Biochemist: An aspartate wedged between a glycine and a serine stands out in one proline-rich loop of our target, a Cu-Zn superoxide dismutase from Betaproteobacteria.

The target sequence, possibly a single domain, is: MNNKHLFTFAACAALLAGCGTGMGGMGGMGGGSAAPQAVARLQPTAGNQVTGTATFTQRQGGVHVAGEVRGLKPNSEHGFHVHEKGDCSSRDATSAGGHFNPGGHPHGMPGHGAHHAGDMPNLKADAAGVARFDVTLPALSVASGANAVTGRGLVVHAGPDDYRSQPAGDSGPRLACAVITRA

The starting 63-residue minibinder is: MSENERLLRQLEYYARRGDRRRVDEVLKELYKRGVDSREIKRYARRKGPRVYRYVKRFMLKNE

The two are predicted to dock like this:
């Protein structure tokens, strides 16, 4: 199904205005740095052809996660999670460990009761096998704190997450993996 | 008997003998063949808590 509400907006943090002024940009201008951002470039696991990109941008209410995944089965739904280890070295991505869960919660639906910090909404592939996503996840942070995604893994799964089955939503094996790196 | 049914019987056989390595090999093959995790869990539940525990442990590490 097409995700009509998934709009990839690469909010380039072009905060060039006010940069470099020597007038002591005192008027409540913060430091000149952009919001923390991390990126993930999904590469397929052995025997698969799934690729994609994701951008994680720090917001006041959590992390904005946007991007696309392609090479999926047309009109399919796939589990999509942050995993505890930024290690995609094994052929099946088991090196990435389990879902990122620093709080010790059960698996669940993001924004609805208890869930892993790394739990995310499913990807929904359109008729061309492309899933576009644009979601804000309040349980995460980009770079600081126990729930920081930088240095963790991002994984696309073969089947849908049912948002309740333990330990991982019955999402099946891993199709693609990325290390989440600070932009 | 289908290959998937044979693999599920092997899952039970090795799990009852405590052979975790071969249980994991069988479960990876079931994944490779596209067998649904729910089907695997349903099968394992019918065979008892020991079989089911092996399957849950595998899924914690592999999903």
């Amino acid at each position: 199904m097409n995700n009509k509400h998934l709009f990839t907006f690469a909010a380039c943090a072009a905060l060039l205005a006010g940069c470099g002024t020597g007038m002591g940009g005192m008027g409540g201008m913060g430091g000149g740095s952009a919001a923390p951002q991390a990126v993930a470039r999904l590469q397929p696991t052995a025997g698969n052809q799934v690729t994609g990109t994701a951008t994680f941008t720090q917001r006041q209410g959590g992390v904005h996660v946007a991007g696309e995944v392609r090479g999926l089965k047309p009109n399919s739904e796939h589990g999509f999670h942050v995993h505890e280890k930024g290690d995609c070295s094994s052929r099946d991505a088991t090196s990435a460990g389990g879902h990122f869960n620093p709080g010790g919660h059960p698996h669940g639906m993001p924004g609805h009761g208890a869930h892993h910090a790394g739990d995310m909404p499913n990807l929904k592939a359109d008729a061309a096998g492309v899933a576009r996503f644009d979601v804000t996840l309040p349980a995460l942070s980009v770079a600081s704190g126990a729930n920081a995604v930088t240095g963790r893994g991002l994984v696309v799964h073969a089947g849908p997450d049912d948002y309740r089955s333990q330990p991982a939503g019955d999402s099946g094996p891993r199709l693609a993996c990325a290390v989440i790196t600070r932009a | 008997m289908s290959e998937n049914e044979r693999l599920l019987r092997q899952l039970e056989y090795y799990a009852r003998r405590g052979d975790r390595r071969r249980v994991d090999e069988v479960l990876k093959e079931l994944y490779k063949r596209g067998v649904d995790s729910r089907e695997i869990k349903r099968y394992a539940r019918r065979k008892g808590p020991r079989v089911y525990r092996y399957v849950k442990r595998f899924m914690l590490k592999n999903e």

Structural biologist: That is the target's Asp170, and the starting binder has no reliable placement anywhere on the protein. Every structure and outcome here is computed, and none is measured at the bench.

Biochemist: Would E63K, in the binder's C-terminal loop, bind better or worse than the start?

Structural biologist: Worse, by prediction. It reverses the side chain's charge, but neither version docks convincingly, so no contact explains the drop.

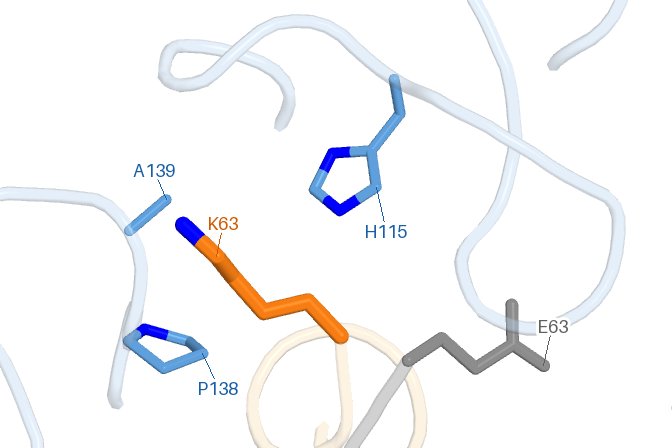
E63K near target His115, Pro138 and Ala139, with the old binder laid onto the new pose; the old side chain is gray, the new one orange and target residues blue. In every panel, a dashed line is a polar contact in that particular model; the text follows the consensus of the predictions, so the two can differ.

Biochemist: Does S37G, in helix 3, reduce the binder's hold?

Structural biologist: Yes, the predicted hold is reduced. Glycine can loosen a helix, though with both poses uncertain that is only a guess.

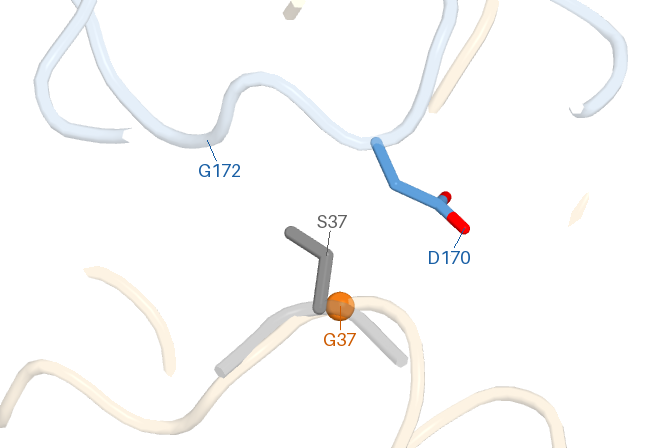
S37G with target Asp170 and Gly172.

Biochemist: Is binding enhanced by E63Q?

Structural biologist: No, it is essentially unaltered in the model. Glutamine keeps glutamate's length without its charge, and the binder stays unplaced, so we keep the start.

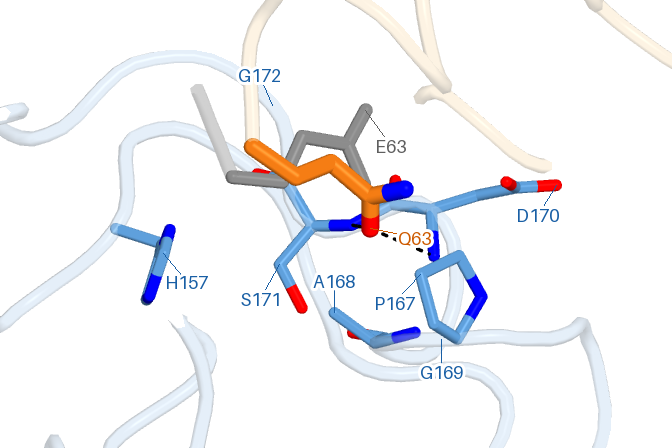
E63Q with target His157 and the loop from Pro167 to Gly172.

Biochemist: Is the K28E variant a stronger binder?

Structural biologist: No, it is predicted to be weaker. This charge reversal in helix 2 yields no trustworthy interface to interpret.

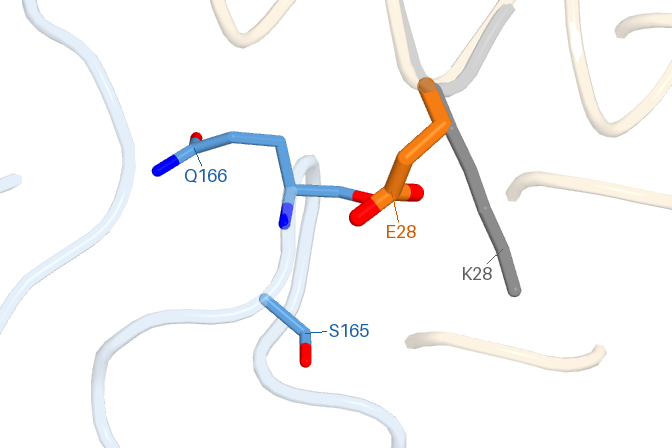
K28E near target Ser165 and Gln166, with the old binder laid onto the new pose.

Biochemist: What does L60P do to affinity?

Structural biologist: It lowers the expected affinity. Proline lacks a backbone NH and may disturb helix 4, but there is no dependable pose before or after.

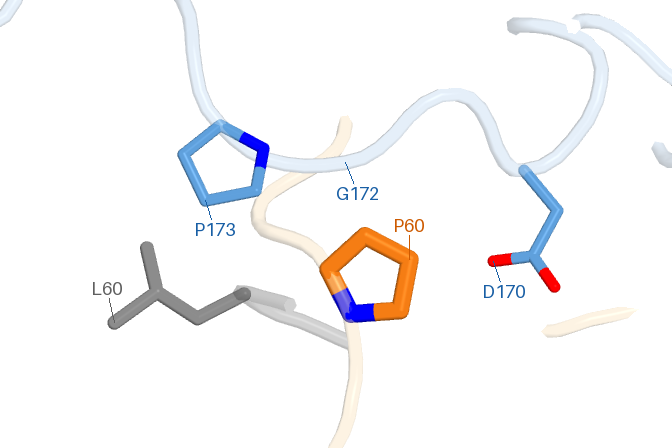
L60P near target Asp170, Gly172 and Pro173, with the old binder laid onto the new pose.

Biochemist: Would the binder do better or worse after K41Q?

Structural biologist: Worse, the prediction suggests. Helix 3 loses a positive charge while keeping a long polar side chain, and docking remains unresolved.

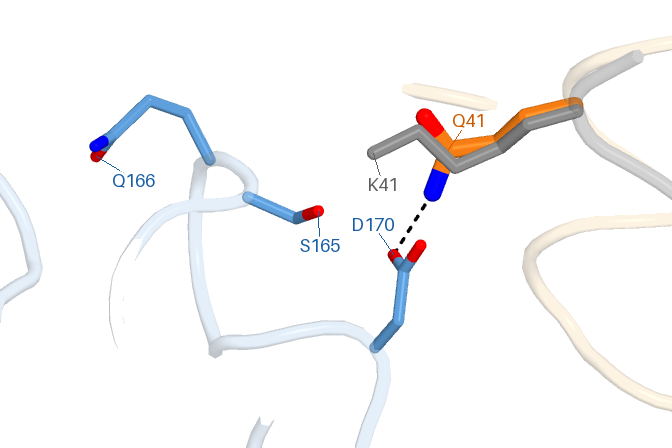
K41Q with target Ser165, Gln166 and Asp170.

Biochemist: Would E63D bind better or worse than the current lead, still our starting sequence?

Structural biologist: Worse, as modelled. Aspartate keeps the charge on a shorter side chain. Again there are no reliable contacts to compare.

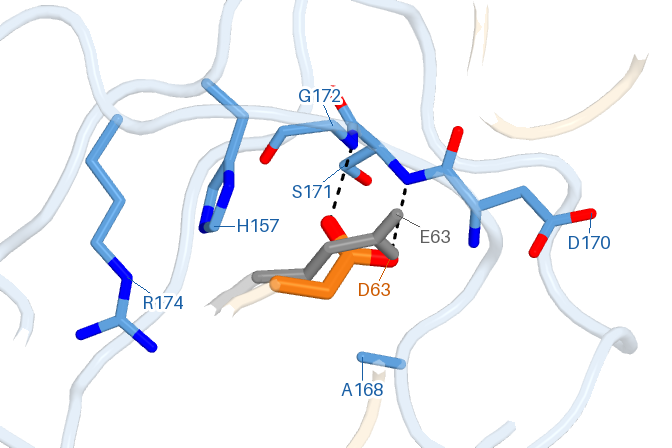
E63D with target His157, Asp170, Ser171, Gly172 and Arg174.

Biochemist: Does N62Y, in helix 4, loosen the hold?

Structural biologist: No, the predicted hold becomes far firmer. With asparagine the binder had no settled position. Now its Tyr62 rests against Thr94 in a target helix, and the tyrosine's backbone hydrogen-bonds to target Arg174. I infer that the broad ring gives the threonine a packing surface that a small amide cannot. N62Y is carried forward as the current lead.

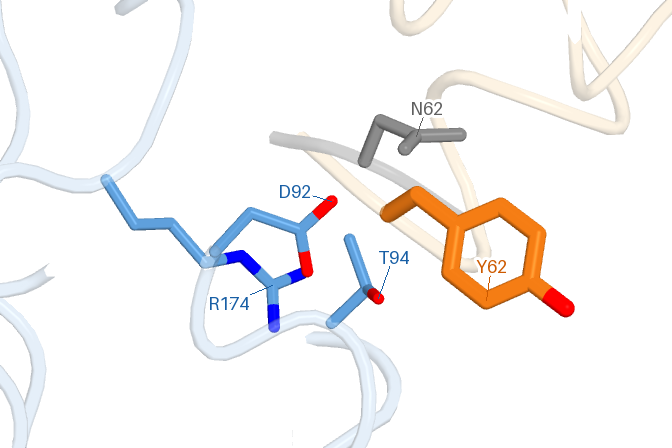
N62Y with target Asp92, Thr94 and Arg174.

Biochemist: Is binding enhanced by adding R38Y, in helix 3?

Structural biologist: No, it is greatly diminished in the prediction. The binder's Arg38 lies against target Asp170, whereas tyrosine only grazes it. Binder Tyr31 also loses contact with target Gly172. A flexible, positive side chain probably suits that acidic neighbor better than a rigid ring does.

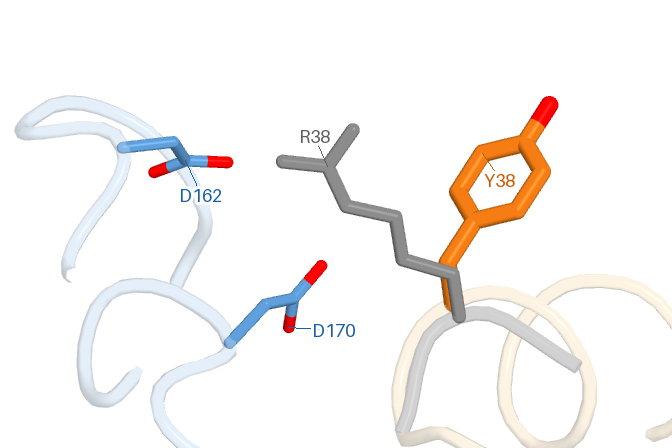
R38Y with target Asp162 and Asp170.

Biochemist: Is the N4D variant a stronger binder?

Structural biologist: No, it is predicted to be far weaker. Asn4, in binder helix 1, has no consistent contact with the target, yet aspartate there leaves the whole placement uncertain. The contacts don't explain this.

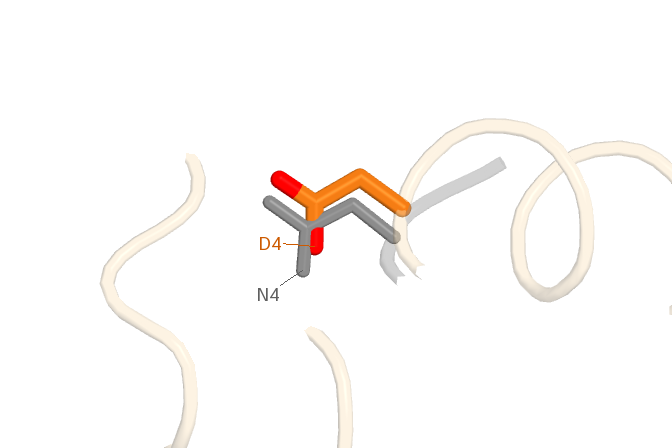
N4D, with no target residue close enough to be drawn.

Biochemist: What does K41S do to affinity?

Structural biologist: It raises the computed affinity sharply. The binder's Lys41 packed against target Asp170, formed a salt bridge with it and hydrogen-bonded to the backbone of target Gln166. Ser41 simply hydrogen-bonds to Asp170, while Lys56 from helix 4 takes over both the salt bridge and the Gln166 bond.

Some binder contacts disappear too: Tyr31 with Gly172, Met59 with Pro167, and the Tyr62 backbone with Arg174. My inference is that a small hydroxyl side chain makes room for a better-placed lysine. Glutamine may have been too long for that, though it was tried without Tyr62. The current lead becomes N62Y+K41S.

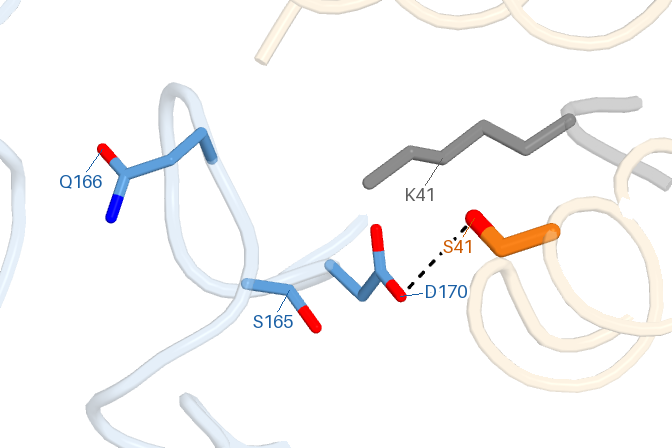
K41S with target Ser165, Gln166 and Asp170.

Biochemist: Would the binder do better or worse after Y31I, in helix 2?

Structural biologist: Far worse, the model indicates. Binder Tyr31 lies against target Pro173, and with isoleucine the pose is no longer credible. Aromatic rings pack well on proline, and a shorter, branched side chain probably cannot offer the same face.

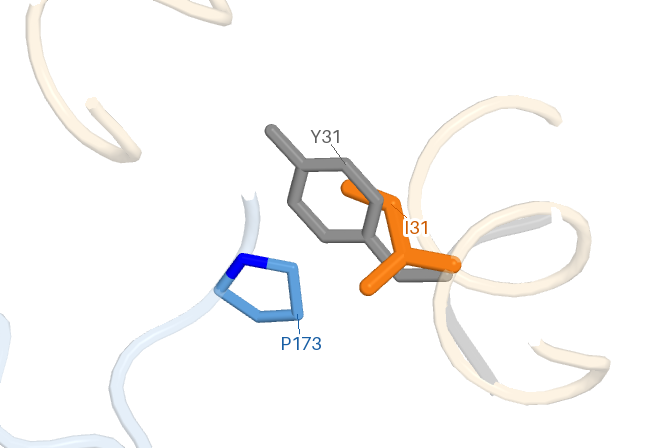
Y31I near target Pro173, with the variant laid onto the earlier design's pose.

Biochemist: Would E63K, made this round on the current lead, bind better or worse?

Structural biologist: Far worse, by prediction. Binder Glu63 nestles against target Asp170 and Gly172, hydrogen-bonds to the backbones of Ser171 and Gly172, and uses its own backbone to bond to Arg174. Lysine would remove the like-charge pairing with Asp170, yet the binder loses its defined position. Those loop hydrogen bonds likely outweigh the repulsion, and lysine's side chain cannot accept them.

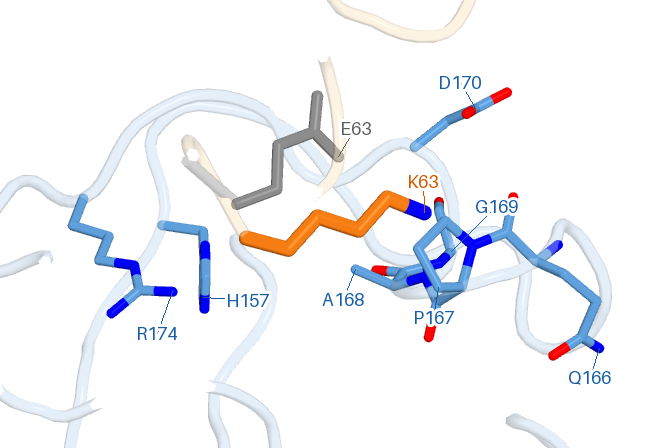
E63K near target His157, Gln166, Pro167, Asp170 and Arg174, with the variant laid onto the earlier design's pose.

Biochemist: Does E63M reduce the hold?

Structural biologist: Yes, the predicted hold falls steeply, and no reliable pose remains. Methionine has similar reach but no oxygen to replace glutamate's loop bonds. The position seems to need both reach and a hydrogen-bond acceptor. That would also fit glutamine being tolerated and the shorter aspartate faring worse, although those rounds lacked a dependable pose.

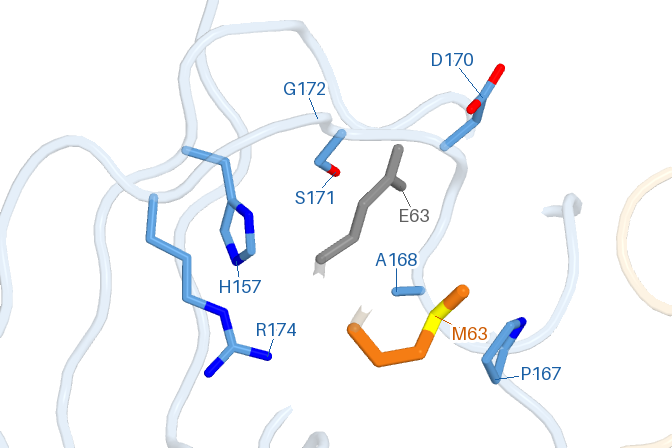
E63M with target His157, Pro167, Asp170, Ser171, Gly172 and Arg174.

Biochemist: Is binding enhanced by K56S, in helix 4?

Structural biologist: No, predicted binding is greatly diminished. Binder Lys56 supplies the salt bridge to Asp170 and the bond to the Gln166 backbone, and with serine the docking becomes uncertain. Serine is presumably too short to reach, and it has no charge to offer.

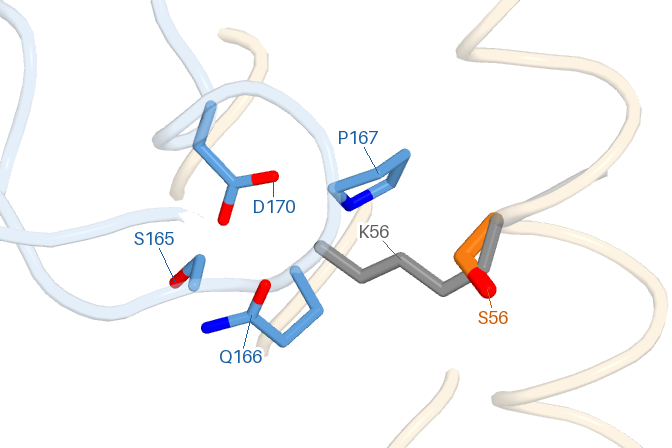
K56S with target Ser165, Gln166, Pro167 and Asp170.

Biochemist: Which design comes out best overall?

Structural biologist: N62Y+K41S, predicted to bind far better than the start, with a confidently modelled interface.

Its sequence is: MSENERLLRQLEYYARRGDRRRVDEVLKELYKRGVDSREISRYARRKGPRVYRYVKRFMLKYE

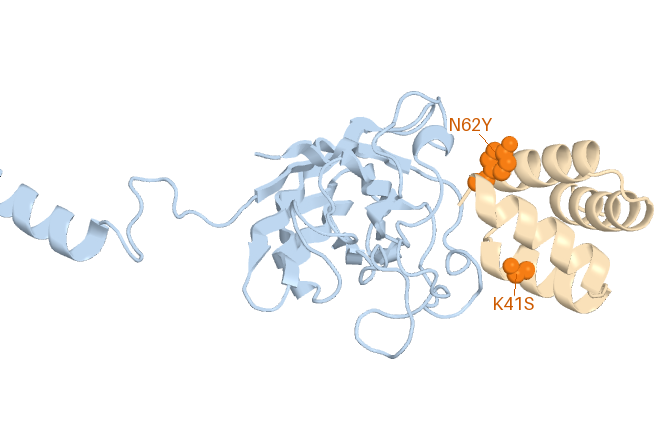
The whole final complex, with the target pale blue, the binder pale orange and the side chains that differ from the start as orange spheres.

Biochemist: So what does this target want from a binder?

Structural biologist: The predictions favor surrounding its Asp170 with a long positive side chain at binder position 56, a small hydrogen-bonding serine at 41, and packing from Ser37 and Arg38. They favor tyrosines at 31 and 62, against target Pro173 and Thr94, and glutamate at 63 to bond with the Ser171 and Gly172 backbones. Binder Leu60 covers Pro167, while the backbones of Lys61 and Glu63 engage Arg174.

They disfavor shortening Lys56, replacing Tyr31 with isoleucine, putting tyrosine at 38 or aspartate at 4, and trading Glu63 for lysine or methionine, even though it sits beside a like charge.